# Stepwise redesign of a minibinder against a Lactobacillus crispatus NERD domain-containing protein

Target sequence (NERD domain-containing protein, possibly a single domain): MKRKLSILIKELRNERELPKIKERILEKGKRPVGINKDFGKDMRTKYLIDNEKKIPHEIDLFYKKDDTLIIYDLKDYEIPFSLAALSKVKKKLNGEAGKLLRLKKLILENIDCFIEAIGFEFNKVNVGILLTRDINNVSNACGVDVLAIQEFNDHIGEYI

Starting binder (88 residues): GQDEKADIILAAMIKVVRLMRKRGGDDADFRKLHRKVMKKDTRKKGMDVADDDIRELATLMLRMMKSDGADFDRTGMQLEESVLRIAQ

Co-folded model of the target and the binder:
Amino acid sequence: MKRKLSILIKELRNERELPKIKERILEKGKRPVGINKDFGKDMRTKYLIDNEKKIPHEIDLFYKKDDTLIIYDLKDYEIPFSLAALSKVKKKLNGEAGKLLRLKKLILENIDCFIEAIGFEFNKVNVGILLTRDINNVSNACGVDVLAIQEFNDHIGEYI
Amino acid sequence: GQDEKADIILAAMIKVVRLMRKRGGDDADFRKLHRKVMKKDTRKKGMDVADDDIRELATLMLRMMKSDGADFDRTGMQLEESVLRIAQ
């Protein structure tokens, strides 16, 4: 019961948060931006992703910044109140960062295919994690940016 | 037991949210899909969830997806209580 409830709460929070983020990005100027992109709907990108273990077909948020494709996954972890709980969050973040870095590598190795699937030109890819709750001492895990949605929103001109 | 029944209800609700993310649509489309999936998946497990309970769960989920932070958490508690009551 508690595990499935936690999954449902995370799904509902993502459906609440992603449209707001997209709206805020567009308020700062027209640019390619999307949410809930499913690379599994494009036959070529689906084949490429299926050959990679533990890479999901979907990404939560993407937008173009200059010549870079920016990708963020949203994560809704509870705020840790012990060193043991913090260690578990860091372990989960490291695993998710690894998946994102594999996706980044796959996109760069097959860039024309992903340009066509996403609908705009780019020649660089950056991946990161947006946290729905502000968790201290987890930033910059495993070579990806990890930041709270509030930080993204408060300094949006620096990130878009 | 109650936990198994709650898991069946919650699994159907997760499926609805994921399907609606892919399909898109308004609140009416969400409620229609939710009713269809809930009835199918719970009856498959020998449960008969009342129409009013199905509607209540959809209303709570829709409210959560539109709420601010405090209302989200409060409505989430109501959702948990409703799932447990329905799973009795």
């Amino acid at each position: 019961m508690k595990r499935k409830l936690s999954i449902l709460i995370k799904e509902l929070r993502n459906e609440r948060e992603l449209p707001k983020i997209k709206e805020r990005i567009l308020e700062k100027g027209k640019r390619p931006v999307g949410i809930n992109k499913d690379f599994g709907k494009d036959m070529r990108t689906k084949y490429l992703i299926d050959n990679e273990k533990k890479i999901p077909h979907e990404i939560d948020l993407f937008y173009k910044k200059d010549d870079t494709l920016i990708i963020y996954d949203l994560k809704d972890y509870e705020i840790p109140f012990s060193l043991a709980a913090l260690s578990k969050v860091k372990k989960k973040l490291n695993g998710e960062a690894g998946k994102l870095l594999r996706l980044k590598k796959l996109i760069l190795e097959n860039i024309d295919c992903f340009i066509e699937a996403i609908g705009f030109e780019f020649n660089k890819v950056n991946v990161g994690i947006l946290l729905t709750r502000d968790i201290n001492n987890v930033s910059n895990a495993c070579g990806v940016d990890v930041l709270a949605i509030q930080e993204f929103n408060d300094h949006i001109g620096e990130y878009i | 037991g109650q936990d198994e029944k709650a898991d069946i209800i919650l699994a159907a609700m997760i499926k609805v949210v994921r399907l609606m993310r892919k399909r898109g649509g308004d609140d009416a489309d969400f409620r229609k899909l939710h009713r269809k999936v809930m009835k199918k998946d719970t009856r498959k497990k020998g449960m008969d969830v009342a129409d009013d309970d199905i509607r209540e769960l959809a209303t709570l989920m829709l409210r959560m997806m539109k709420s601010d932070g405090a209302d989200f958490d409060r409505t989430g508690m109501q959702l948990e209580e409703s799932v447990l009551r329905i799973a009795q």

The site centered on the target's N-terminal helix, where hydrophobic L5, I7, L8, I9 and L12 lay among charged K4, E11, R13, E15 and R16. Binder helices 1, 3 and 4 covered this stretch and the preceding M1. All structures and changes in binding were computed, and none was checked experimentally.

Each step was compared with the parent sequence, the best design up to that point. Replacements always refer to the binder.

## 1. D3N

Binder D3, in helix 1, only grazed target M1. The predicted effect of D3N on target engagement was negligible, and the parent sequence was kept. N3 made the same marginal contact, suggesting that the charge here mattered little.

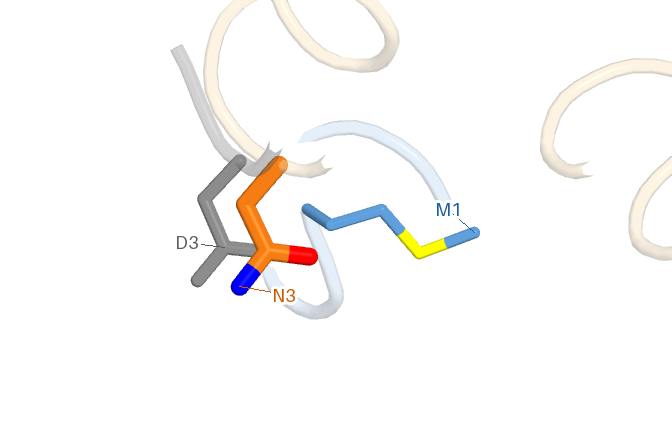
D3N beside target M1, with the old side chain in gray, the new one in orange and target residues in blue. Each close-up shows one of several predicted models, with close polar atoms joined by dashes; the text counts only contacts that most of the models share.

## 2. I14R/S67A

I14, in helix 1, rested against target K4, I7 and L8, while the backbone of loop residue S67 hydrogen-bonded to target R16. Following I14R/S67A, the target was predicted to be bound about as well as by the parent sequence, which was retained.

R14 still met I7 and L8 and formed a salt bridge with target E11, but no longer touched K4. A67 kept the backbone bond. Binder A11, V17 and R18 lost packing contacts, possibly offsetting the new ion pair.

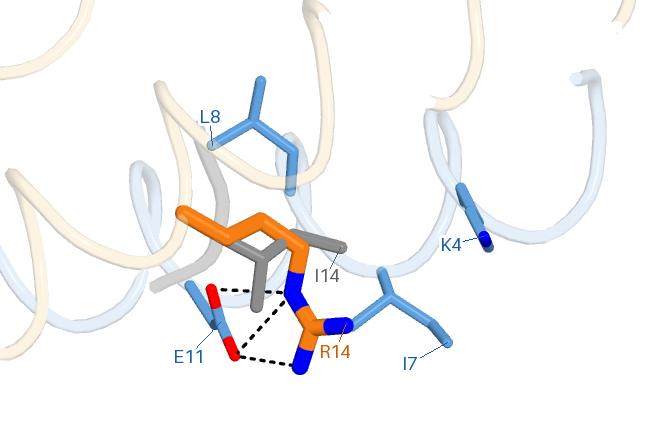
I14R with target K4, I7, L8 and E11.

## 3. G69E

G69, in helix 4, made only faint contact with target R16. With G69E in place, the binder outperformed the parent sequence in the prediction, and the replacement was carried forward.

E69 formed salt bridges with target R13 and R16, and binder K22 gained one with target E58. Placing a carboxylate between the arginines probably outweighed repulsion from nearby target E17. Glutamate also generally suits a helix better than glycine.

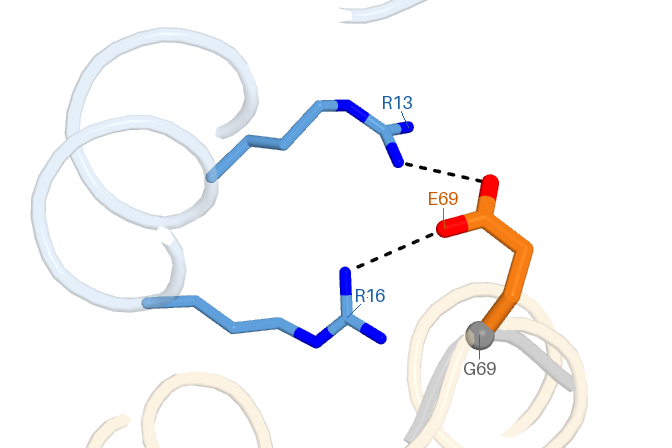
G69E with target R13 and R16.

## 4. D73Y/G76A

In helix 4, D73 formed a salt bridge with target R13, and G76 brushed target I9. Versus the parent sequence, the D73Y/G76A variant was predicted to be the weaker binder and was discarded.

Y73 hydrogen-bonded to target R13, D76 and R133, and A76 settled against I9. The salt bridges from binder positions 73 and 22 disappeared. Crowding by the added methyl group was conceivable, but the contacts did not establish which replacement was responsible.

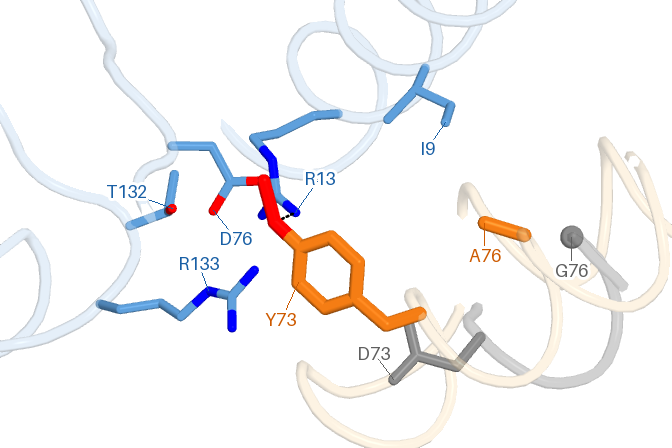
D73Y/G76A with target I9, R13, D76, T132 and R133.

## 5. R18Y/S67Y/D73Y

R18, in helix 1, formed a salt bridge with target E11. S67 and D73 engaged target R16 and R13 as before. When R18Y/S67Y/D73Y was introduced, predicted binding improved, and this variant became the parent sequence.

Y18 lay against E11 and hydrogen-bonded to it. Y67 had no persistent target contact, and Y73 only skimmed target R133. These contacts did not explain the gain, and this step alone could not assign it to any one tyrosine.

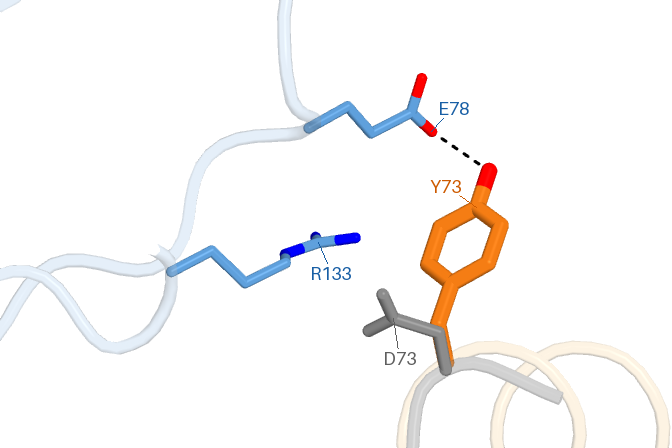
D73Y with target E78 and R133, the old binder superimposed on the new pose.

## 6. Y18R/H34S/M65K

Y18 contacted target E11, H34 in helix 2 had no lasting target contact, and M65 in helix 3 covered target L12 and E15. Computed target engagement was reduced by Y18R/H34S/M65K, so the parent sequence stood.

R18 restored the salt bridge with E11, and S34 stayed off the interface. K65 retained E15 but lost L12. Removing hydrophobic cover from that leucine was a plausible cost, although the replacements were not separated.

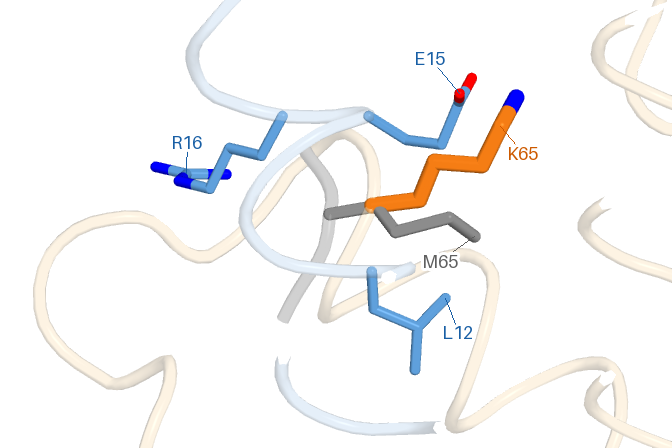
M65K with target L12, E15 and R16.

## 7. D68E/E80Q

Loop residue D68 lightly touched target R16, and E80 in helix 4 leaned on target M1 and L5. Following D68E/E80Q, the target was expected to be bound about as well as before, and neither replacement was kept.

E68 gained a backbone hydrogen bond to R16 and a salt bridge with target K20, perhaps too exposed to solvent to add much. Q80 preserved the M1 and L5 contacts, which apparently did not require a charge.

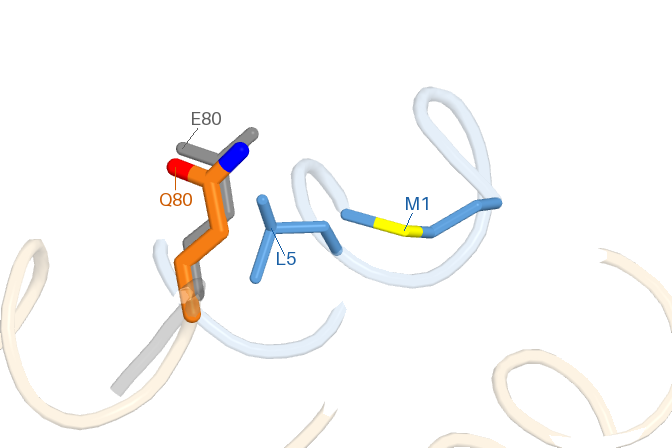
E80Q with target M1 and L5.

## 8. Y18N

Y18 provided packing and a hydrogen bond to target E11. With Y18N in place, the binder matched the parent sequence in predicted binding, and tyrosine was retained.

N18 scarcely reached E11, while binder V17 regained contact with it. The ring at position 18 therefore seemed dispensable, perhaps because its neighbor compensated.

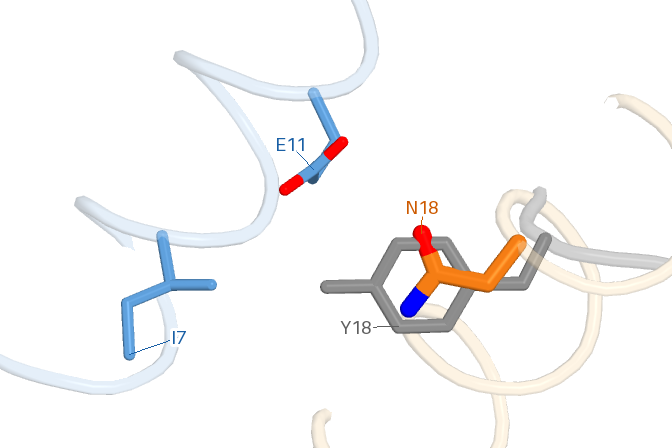
Y18N with target I7 and E11.

## 9. L79F

L79, in helix 4, sat at the edge of contact with target L8, I9 and L12. Versus the parent sequence, L79F was modelled as the weaker binder and was dropped.

F79 packed against target L5 and L8, and binder M61 and M64 gained hydrophobic contacts. However, binder F72 lost target R16 and binder E80 lost target M1. The larger ring may have displaced helix 4 from its other partners.

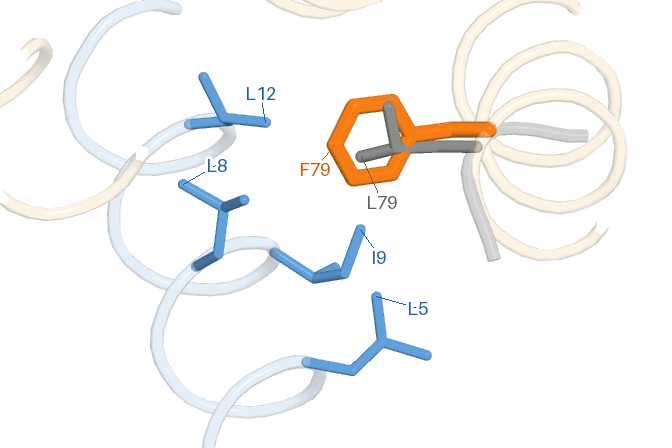
L79F with target L5, L8, I9 and L12.

## 10. D7V/R21H

In helix 1, D7 hydrogen-bonded to the backbone of target M1 and touched target K4. R21 formed salt bridges with target E11 and E15 and lay against N36. When D7V/R21H was introduced, predicted binding weakened sharply, and the variant was rejected.

V7 touched M1 and K4 but could not supply the hydrogen bond. H21, shorter and largely neutral, hydrogen-bonded to E15 and N36 without forming salt bridges. Binder Y18 also lost its hold on E11. Losing polar anchors at both ends of the helix's contact face probably explained the drop, although their shares were unresolved.

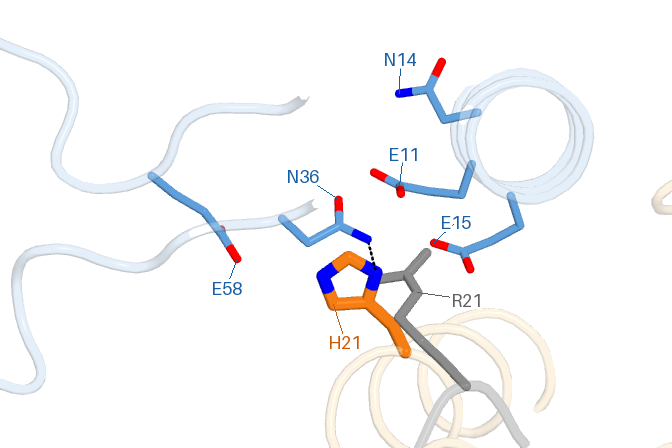
R21H with target E11, N14, E15, N36 and E58.

## 11. Y67G/S82A

Neither Y67 in the loop nor S82 in helix 4 contacted the target consistently. Predicted engagement improved with Y67G/S82A, which became the new parent sequence.

G67 restored the backbone hydrogen bond to target R16, whereas A82 remained off the interface. Glycine may have eased the turn between helices, and alanine may have stabilized helix 4, but neither was tested alone.

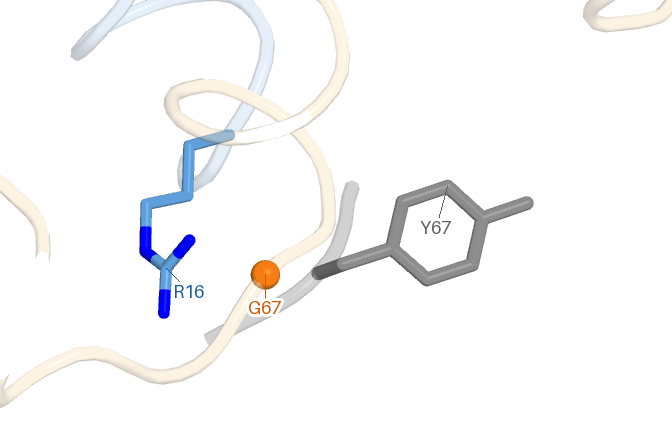
Y67G with target R16.

## 12. K5R

K5, in helix 1, had no stable target contact. Following K5R, the target was predicted to be bound as well as by the parent sequence, which was left unchanged. R5 also made no stable contact, consistent with a conservative exchange outside the interface.

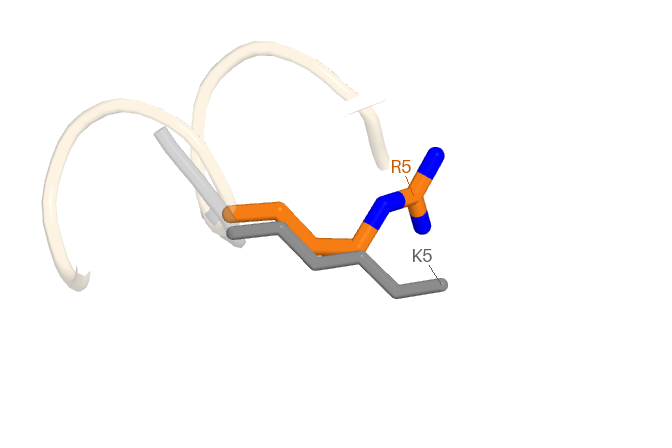
K5R, with no target residue near enough to be drawn.

## 13. A6M/R21K/M64E

A6, in helix 1, touched target M1, and R21 paired with target E11 and E15. M64, in helix 3, covered target L12 and made a backbone hydrogen bond to R16. With A6M/R21K/M64E in place, the binder greatly underperformed the parent sequence in the prediction and was set aside.

M6 still touched M1. K21 formed salt bridges with target E11 and E58 but no longer with E15. E64 kept the earlier contacts and added salt bridges with target R13 and R16, while binder E69 lost R13 and binder F72 lost I9 and R16. E64 may have competed with E69 while putting a charge against L12, and lysine may have replaced arginine poorly. No cause was isolated.

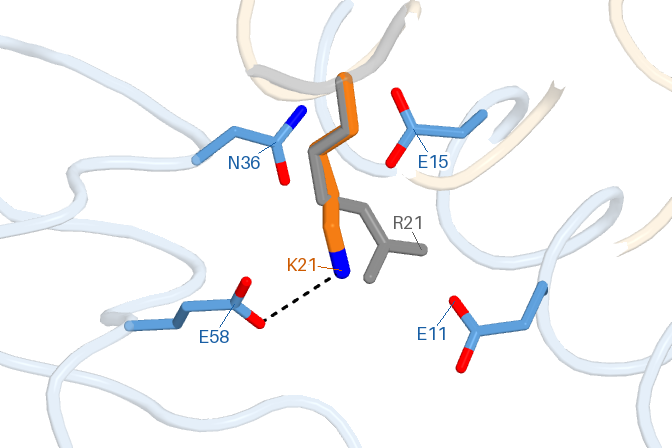
R21K with target E11, E15, N36 and E58, the old binder superimposed on the new pose.

## 14. K5R/E56R/Y73D

K5 and E56 (helix 3) lay outside the interface. In the current parent sequence, Y73 hydrogen-bonded to target R13 and D76 and rested against D76 and R133. The K5R/E56R/Y73D variant was predicted to be a much weaker binder and was not adopted.

R5 and R56 made no lasting target contact. D73 formed salt bridges with R13 and R133 but sat close to the like-charged target D76. Because K5R alone had been neutral, suspicion fell on the other two replacements.

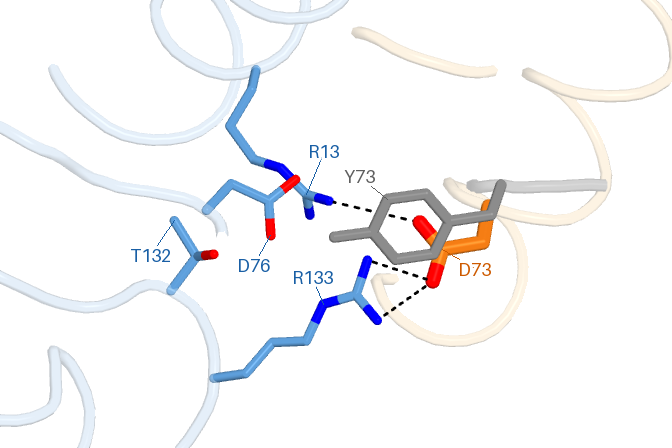
Y73D with target R13, D76, T132 and R133.

## 15. Y73D

Y73 again started from its contacts with target R13, D76 and R133. When Y73D alone was introduced, predicted binding weakened, and tyrosine was kept.

D73 made only a salt bridge with R13, and binder M64 lost its backbone bond to target R16. Tyrosine's reach and broad surface appeared more useful than the ion pair in this background, despite its unfavorable pairing with G76A in step 4. The loss was smaller than in step 14, suggesting that E56R, alone or in combination, had added an indirect cost.

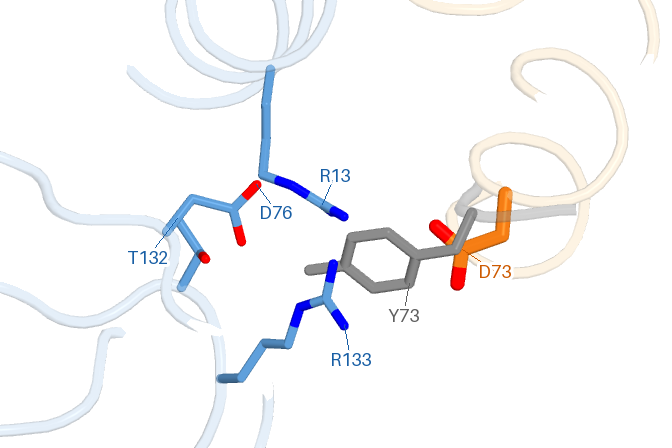
Y73D as a single replacement, with target R13, D76, T132 and R133.

## Final design and target preferences

The best design arose in step 11 and differed from the start by R18Y/S67G/G69E/D73Y/S82A. It was predicted to bind far better than the starting binder, with a confidently modelled interface.

Final binder: GQDEKADIILAAMIKVVYLMRKRGGDDADFRKLHRKVMKKDTRKKGMDVADDDIRELATLMLRMMKGDEADFYRTGMQLEEAVLRIAQ

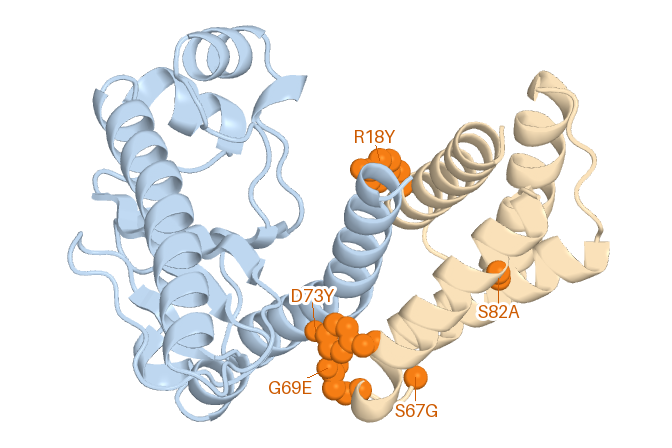
The final complex, with the target in pale blue, the binder in pale orange and side chains that differ from the start as orange spheres.

The predictions favored nonpolar cover along the target helix, supplied by binder L10, M13, I14, M61, M64, M65 and F72, with charged and polar partners around it. The clearest single-replacement evidence supported glutamate at binder position 69, facing target R13 and R16, and tyrosine over aspartate at 73, reaching target R13, D76 and R133. Combined replacements supported keeping D7 at the target's M1 backbone, R21 at target E11 and E15, and a small residue at 67 whose backbone could bond to R16. Positions 3, 5, 18 and 80 tolerated the alternatives tried in otherwise neutral variants.

The predictions disfavored phenylalanine at 79 and, less directly, charges at 64 or 65 beside target L12 and histidine or lysine at 21. Extra contacts were not a dependable sign of better predicted binding, particularly when they displaced existing ones.